Q: What are the two sequences?

A: The target is a Roadblock/LC7 domain-containing protein from Aquificaceae: MDMISYRLKEQELEEITKRLQEYKNSLLLDLVVLMDDGGRLVSFAPYVDSYKPIAQRVALVGAAVVGAVDQLEHVISSKKSMFFSGQEKNMYVHMLSHKFMLASVFNHKVPLGSVKLFKEKLSRELTTLLENALARGESRVVRFEDLAL

The starting binder is a 63-residue minibinder: SNLLEIIEKIEEYMGKGQKYKTKEEVLKKGKEVFDKMVEDGFSNRSLEVLKSMIKLYIIELEN

Modelled complex:
């Protein structure tokens, strides 16, 4: 069994999304994305339809990059985070737990140290909610017809 | 396998460099690849990755 199916209750998804919004707003981040180790989008902030396409892209790519850090463990000592410094924006991606990851996108005026500090509280809160959902999960057949656009 | 390897394999199945013209074209090919991956014994994780990548193929059309 390589992946346990999980399903968030509506209230759990709402709580997760609220906490992402609060975190984003507290540091004036541009985008926050929560995803699983298969690159599946769990939630994001700002939680509006126009951001969903970029959130989907960040979820898949971010999970792939953080997962690849395990390939470098012998070189960089078990770090499960990555920082990308772009021309106008930065992205910081890190593990919340063995199954979930968080990406924060922000302009260069937001210090990385602030993101690292503020993500700690969020990470603890989200991990509790997400682990409860995993504990209820069970294996099931993956179906193409369940594809959500 | 790690996620990057899964993505690369899926790209080979979907067709490297393939440009899709419509959402229906992506979904038709995506279903064919899904069925092939099931037949070939790919994991549930790999199948979920394919579904996520199909969403991205469709997003690319909307640019």
């Amino acid at each position: 069994m390589d992946m346990i199916s999980y399903r968030l209750k509506e209230q759990e998804l709402e709580e997760i999304t609220k906490r992402l919004q609060e975190y984003k707003n507290s540091l004036l981040l541009d985008l926050v994305v929560l995803m699983d180790d298969g690159g599946r989008l769990v939630s994001f902030a700002p939680y509006v339809d126009s951001y969903k396409p970029i959130a989907q892209r960040v979820a898949l790519v971010g999970a792939a990059v953080v997962g690849a850090v395990d390939q470098l463990e012998h070189v960089i000592s078990s770090k499960k985070s990555m920082f990308f410094s772009g021309q106008e924006k930065n992205m910081y991606v890190h593990m919340l737990s063995h199954k979930f990851m968080l990406a924060s996108v922000f302009n260069h005026k937001v210090p990385l140290g602030s993101v690292k500090l503020f993500k700690e509280k969020l990470s603890r809160e989200l991990t509790t909610l997400l682990e409860n959902a995993l504990a209820r999960g069970e294996s099931r057949v993956v179906r193409f017809e369940d594809l959500a656009l | 396998s790690n996620l990057l390897e899964i993505i690369e394999k899926i790209e080979e199945y979907m067709g490297k460099g393939q440009k899709y013209k419509t959402k229906e074209e992506v979904l038709k090919k995506g279903k064919e690849v899904f069925d092939k991956m099931v037949e070939d014994g790919f994991s549930n994780r790999s199948l979920e990755v394919l579904k996520s990548m199909i969403k991205l193929y469709i997003i690319e059309l909307e640019n």

Q: Where do they meet?

A: Binder helix 3 lies along the target's D37–R40 loop and P53–L60 helical stretch. Helices 2 and 3 hold the target's tail, around V142, F144 and L147, while helix 1 touches target A63 and A64. All structures and binding effects here are computed, not measured. Mutations are in the binder, and each variant is compared with the reference, the best design so far.

Q: What does K51L+I59K do?

A: It is predicted to impair binding, so the start remains the reference. In helix 3, K51 hydrogen-bonds to the target's R143 backbone and touches L147, while I59 rests on target P53 and Q56. The variant has no reliable placement, leaving the cause open.

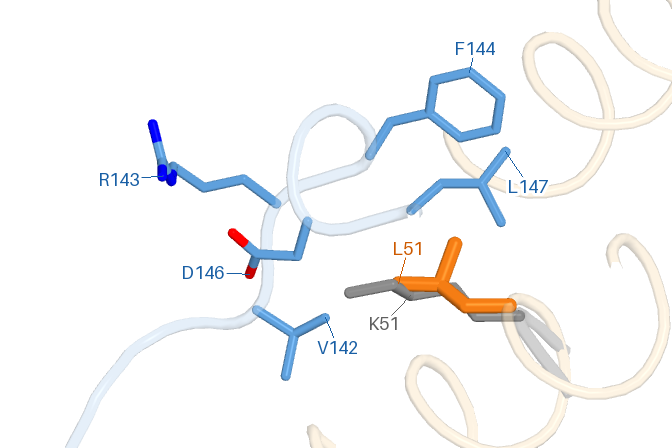
K51L near target R143 and L147, with the old side chain gray, the new one orange and target residues blue. In every panel, a dashed line is a polar contact in that particular model; the text goes by what most predictions agree on, which may be fewer bonds.

Q: And E39K+K55R?

A: The modelled interface improves, giving a new reference. Position 39, in helix 2, has no lasting target contact either way. R55 shifts lysine's backbone hydrogen bond from target A148 to L147 and packs against target R40 despite their like charges. Binder S52 gains bonds to the target's G38 and G39 backbone, though some contacts elsewhere disappear. Neither mutation can be credited alone.

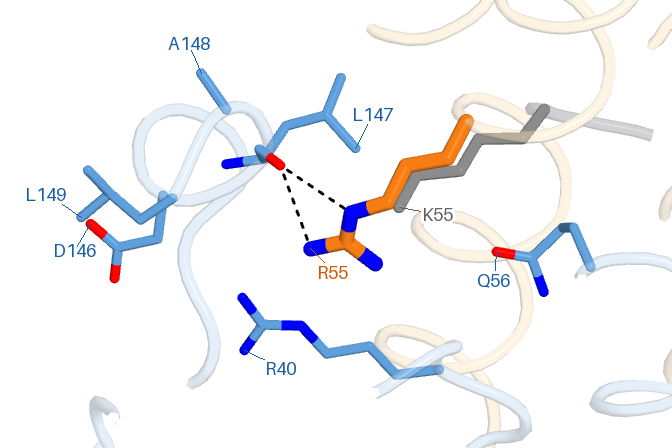
K55R with target R40, L147 and A148.

Q: What about L4M+R55Q?

A: This is computed to be strongly unfavorable. Binder L4 sits on target A64, and methionine is more flexible; glutamine lacks R55's reach and charge. Either could matter, as no dependable structure emerges.

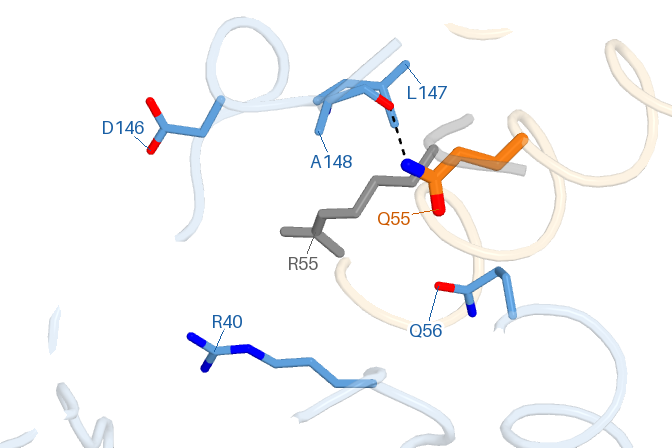
R55Q with target R40 and L147.

Q: How does G30A+R45I fare?

A: The modelled interaction gets much weaker, and the binder's position is uncertain. G30, in helix 2, only grazes target F144. R45, in helix 3, bonds to the target's D37 backbone, which an isoleucine side chain cannot do.

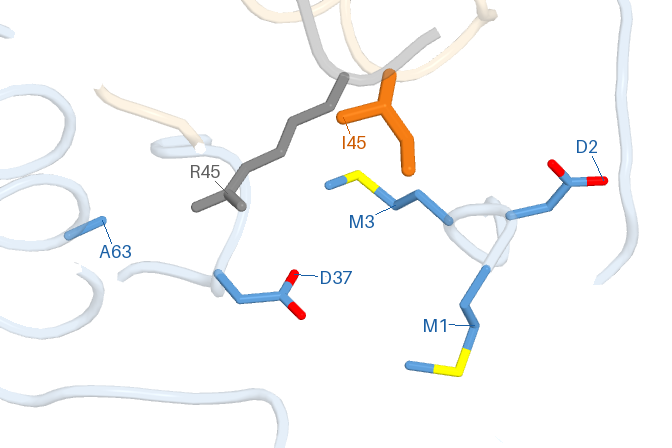
R45I with target M3 and D37.

Q: L4F+S52E?

A: The pair is predicted to be highly deleterious, with no trustworthy pose. Binder S52 bonds to the backbone of target G38, G39 and R40, a close fit that glutamate may crowd. Phenylalanine also adds bulk where L4 meets target A64.

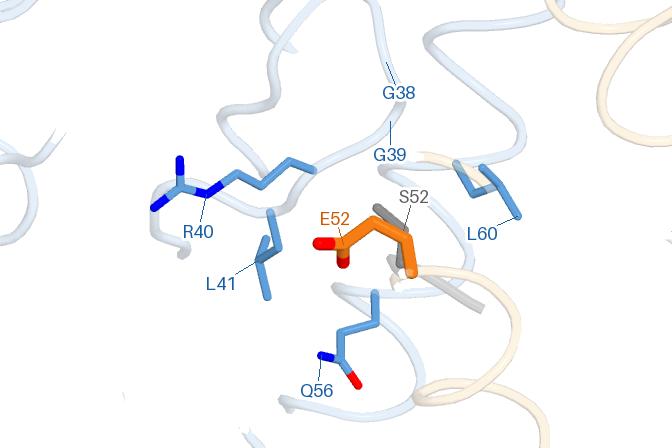
S52E with target G38, G39 and R40.

Q: What happens with E48G+M53I?

A: The modelled interface deteriorates sharply and cannot be placed reliably. Binder E48 rests on target M3 and V142, and M53 on target L60. Glycine may destabilize helix 3, and branched isoleucine may fit differently.

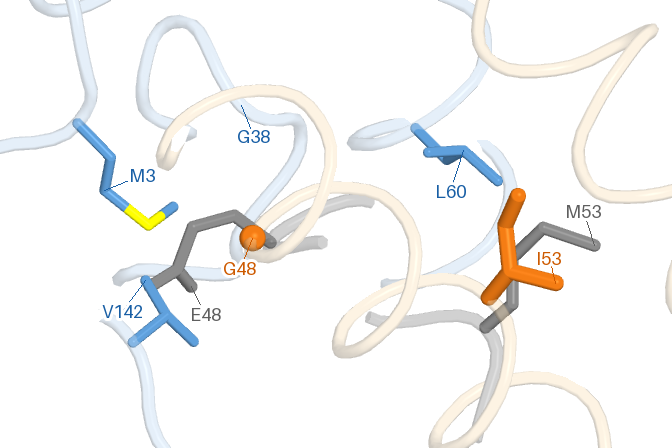
E48G+M53I with target M3, L60 and V142.

Q: And M53S+R55M?

A: It is predicted to impair binding severely. Serine offers little to cover target L60, and methionine cannot donate side-chain hydrogen bonds near target L147. Without a settled pose, both explanations are inferences.

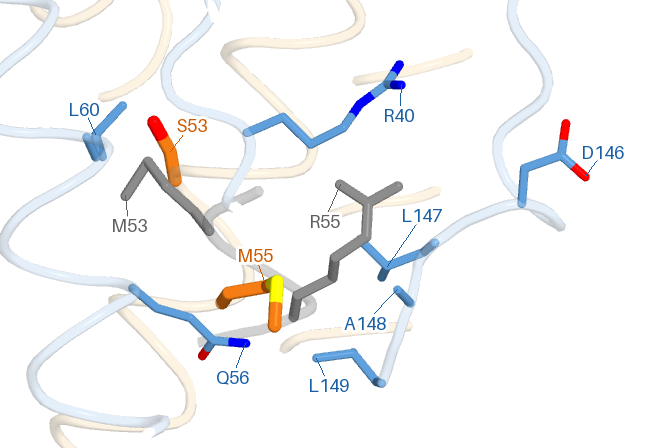
M53S+R55M with target R40, L60 and L147.

Q: S52A+R55L?

A: The result is computed to be very unfavorable, with no clear docking. Serine's hydroxyl beside the target's G38–R40 loop and arginine's polar tip near its tail go together, so their contributions cannot be separated.

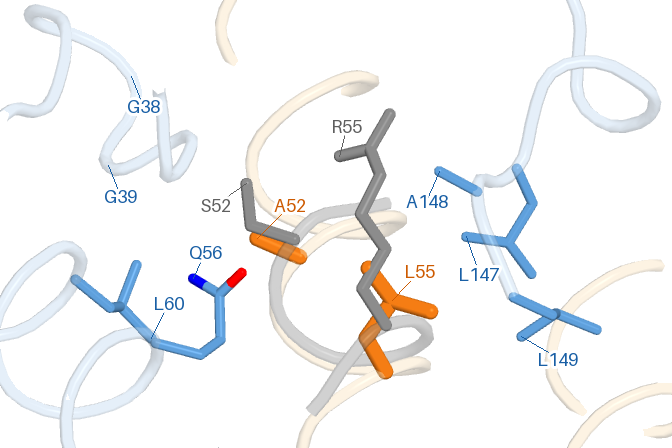
S52A+R55L with target G38, G39 and L147.

Q: What about N44W+R45H?

A: The modelled interaction gets weaker, so the reference stays. On helix 3, W44 keeps asparagine's contacts with target M3 and V142 and adds M1, while H45 retains the bond to target D37. Binder S52 leaves target L60, but the contacts offer no clear explanation.

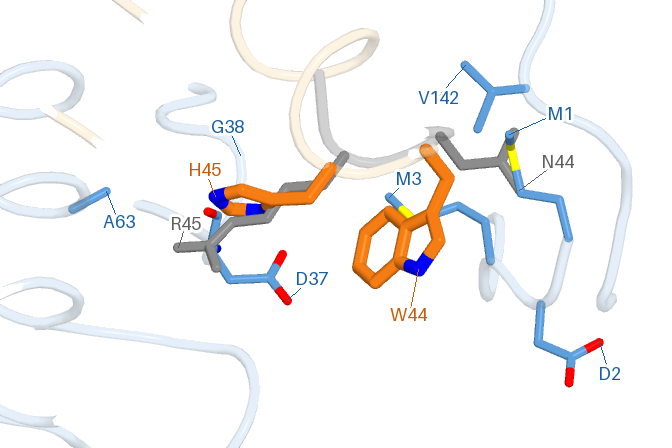
N44W+R45H with target M1, M3, D37 and V142.

Q: How does K51L+I54L do?

A: It is predicted to be beneficial and becomes the reference. L51 gives up lysine's bond to target R143 but packs against F144, D146 and L147. L54 moves from target L147 to F144, and binder R55 gains a bond to the target's D146 backbone while leaving R40. The leucines plausibly suit the tail's hydrophobic side chains. K51L's earlier result may therefore reflect I59K or the different background.

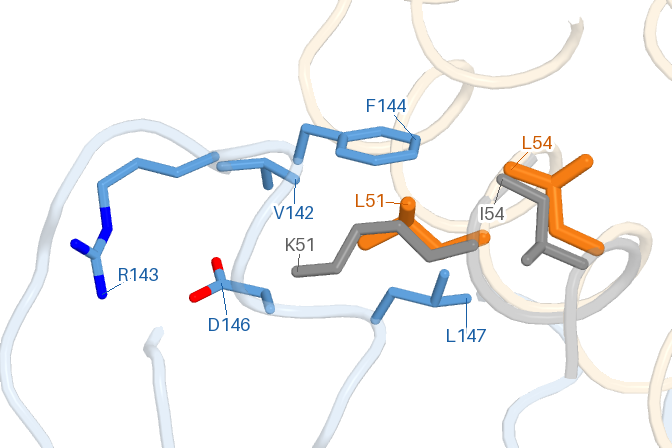
K51L+I54L with target F144, D146 and L147.

Q: And F34I+S52V?

A: The modelled interface deteriorates, and the pair is dropped. In helix 2, I34 keeps target R143 and F144 but loses V142. V52 still touches the target loop, without serine's backbone bonds. Both new leucines also lose target F144, so despite gains elsewhere, the tail may be held less well.

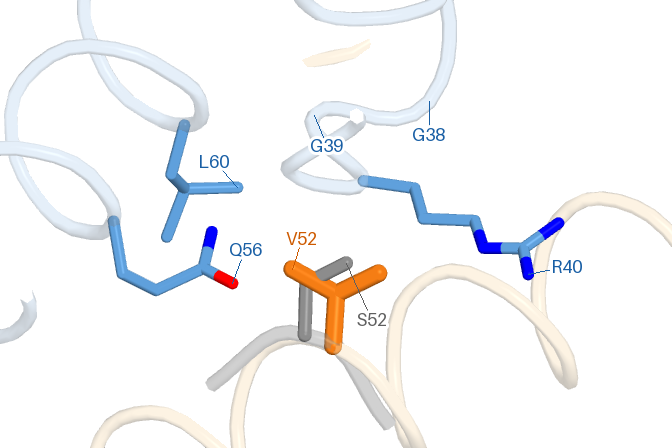
S52V with target G38, G39 and R40.

Q: What does L3I+F34Y do?

A: It is predicted to improve binding and is carried forward. I3 touches target A63 and A64 just as leucine does. Y34 keeps the ring's packing on target V142, R143 and F144 and adds a bond to the V142 backbone, which binder L51 now also neighbors through contact with that residue. Tyrosine's hydroxyl is a plausible cause, though it is not isolated.

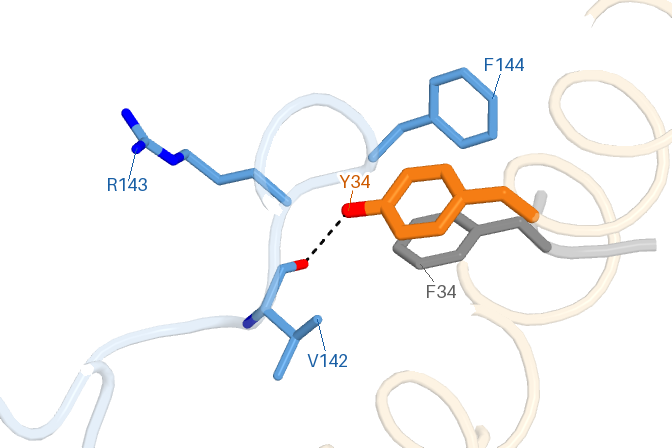
F34Y with target V142, R143 and F144.

Q: K31Y+E48S?

A: This is computed to be favorable, making it the reference. In helix 2, Y31 replaces lysine against target F144, perhaps offering a better aromatic partner. S48 only brushes target M3, G38 and V142, so glutamate's packing appears dispensable. The contacts alone do not explain the gain.

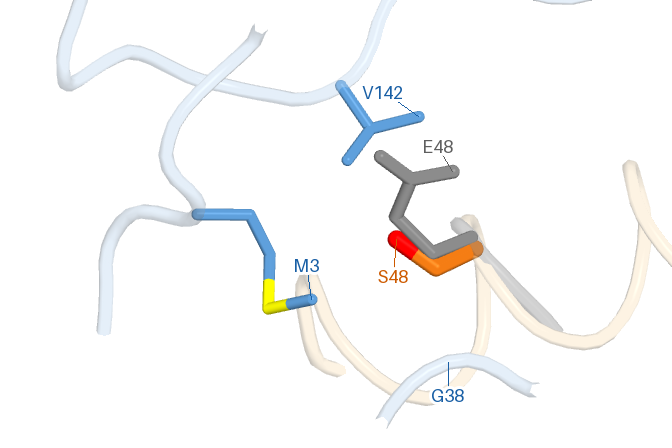
E48S with target M3, G38 and V142.

Q: What about L51V+L54I?

A: The modelled interaction gets far weaker, with no credible pose. Both leucines meet target F144, and L51 also reaches V142, D146 and L147. Valine is shorter, and both replacements branch near the backbone, which may spoil that fit.

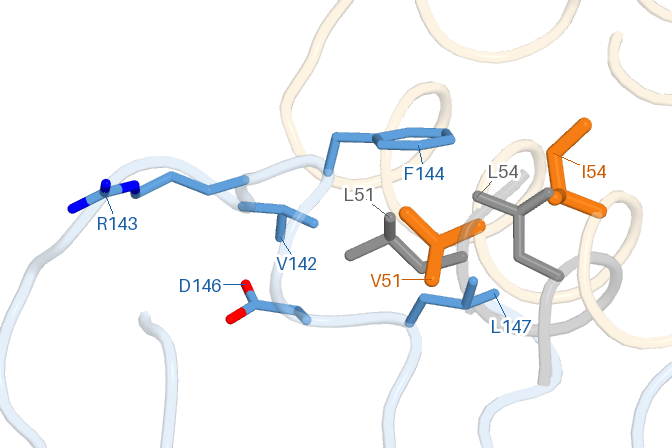
L51V+L54I with target V142, F144 and L147.

Q: And R45F+L51Y?

A: It is predicted to be strongly deleterious, and the arrangement is unresolved. Phenylalanine lacks R45's polar group near target D37, and tyrosine may be too large for L51's place against the tail.

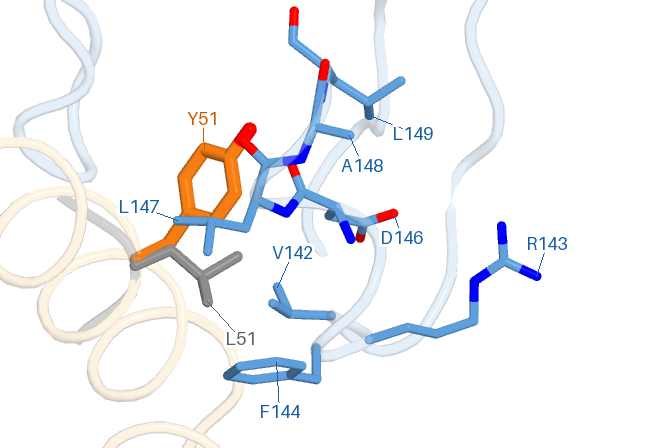
L51Y laid onto the reference's pose, with target V142, F144 and L147.

Q: Y34M+N44R?

A: The modelled interface deteriorates greatly, leaving no reliable geometry. Methionine removes Y34's ring and hydroxyl. Binder N44 by now bonds to the backbone of target M1 and V142 and touches M3 and V141, a niche arginine may overfill.

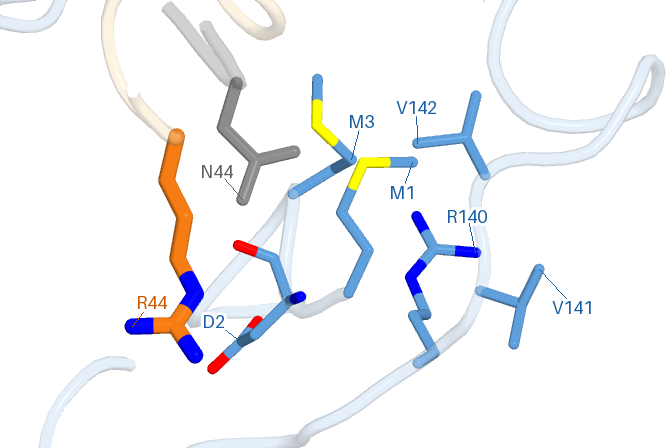
N44R with target M1, M3, V141 and V142.

Q: Which design comes out best?

A: The one carrying L3I+K31Y+F34Y+E39K+E48S+K51L+I54L+K55R, whose interface is confidently predicted and computed to be far more favorable than the start's: SNILEIIEKIEEYMGKGQKYKTKEEVLKKGYEVYDKMVKDGFSNRSLSVLLSMLRLYIIELEN

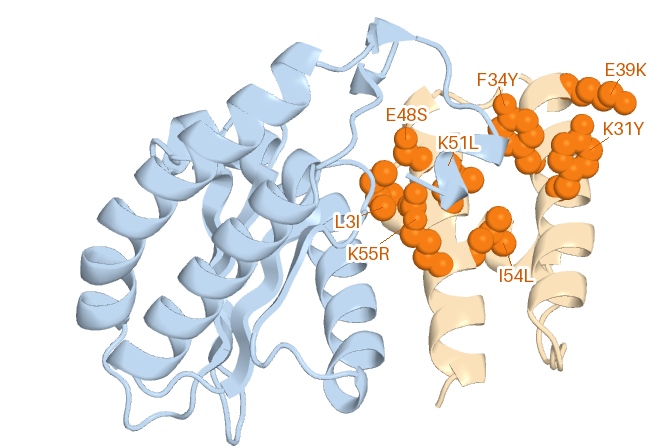
The final complex, target pale blue and binder pale orange, with side chains changed from the start as orange spheres.

Q: What does this target want from a binder?

A: The predictions favor hydrophobic cover for its V142–L147 tail: leucines at binder positions 51 and 54, and tyrosines at 31 and 34. They also favor hydrogen bonds to its backbone, from binder Y34, N44, R45, S52 and R55. Binder I3 and L4 meet target A63 and A64, M53 covers target L60, L56 and I59 rest near target P53 and Q56, and E60 forms a salt bridge with target R57.

The predictions discourage replacing S52 or R55, enlarging N44, putting hydrophobic residues at 45, removing the ring at 34, and using valine or tyrosine at 51. Because mutations come in pairs, each single-position preference remains an inference.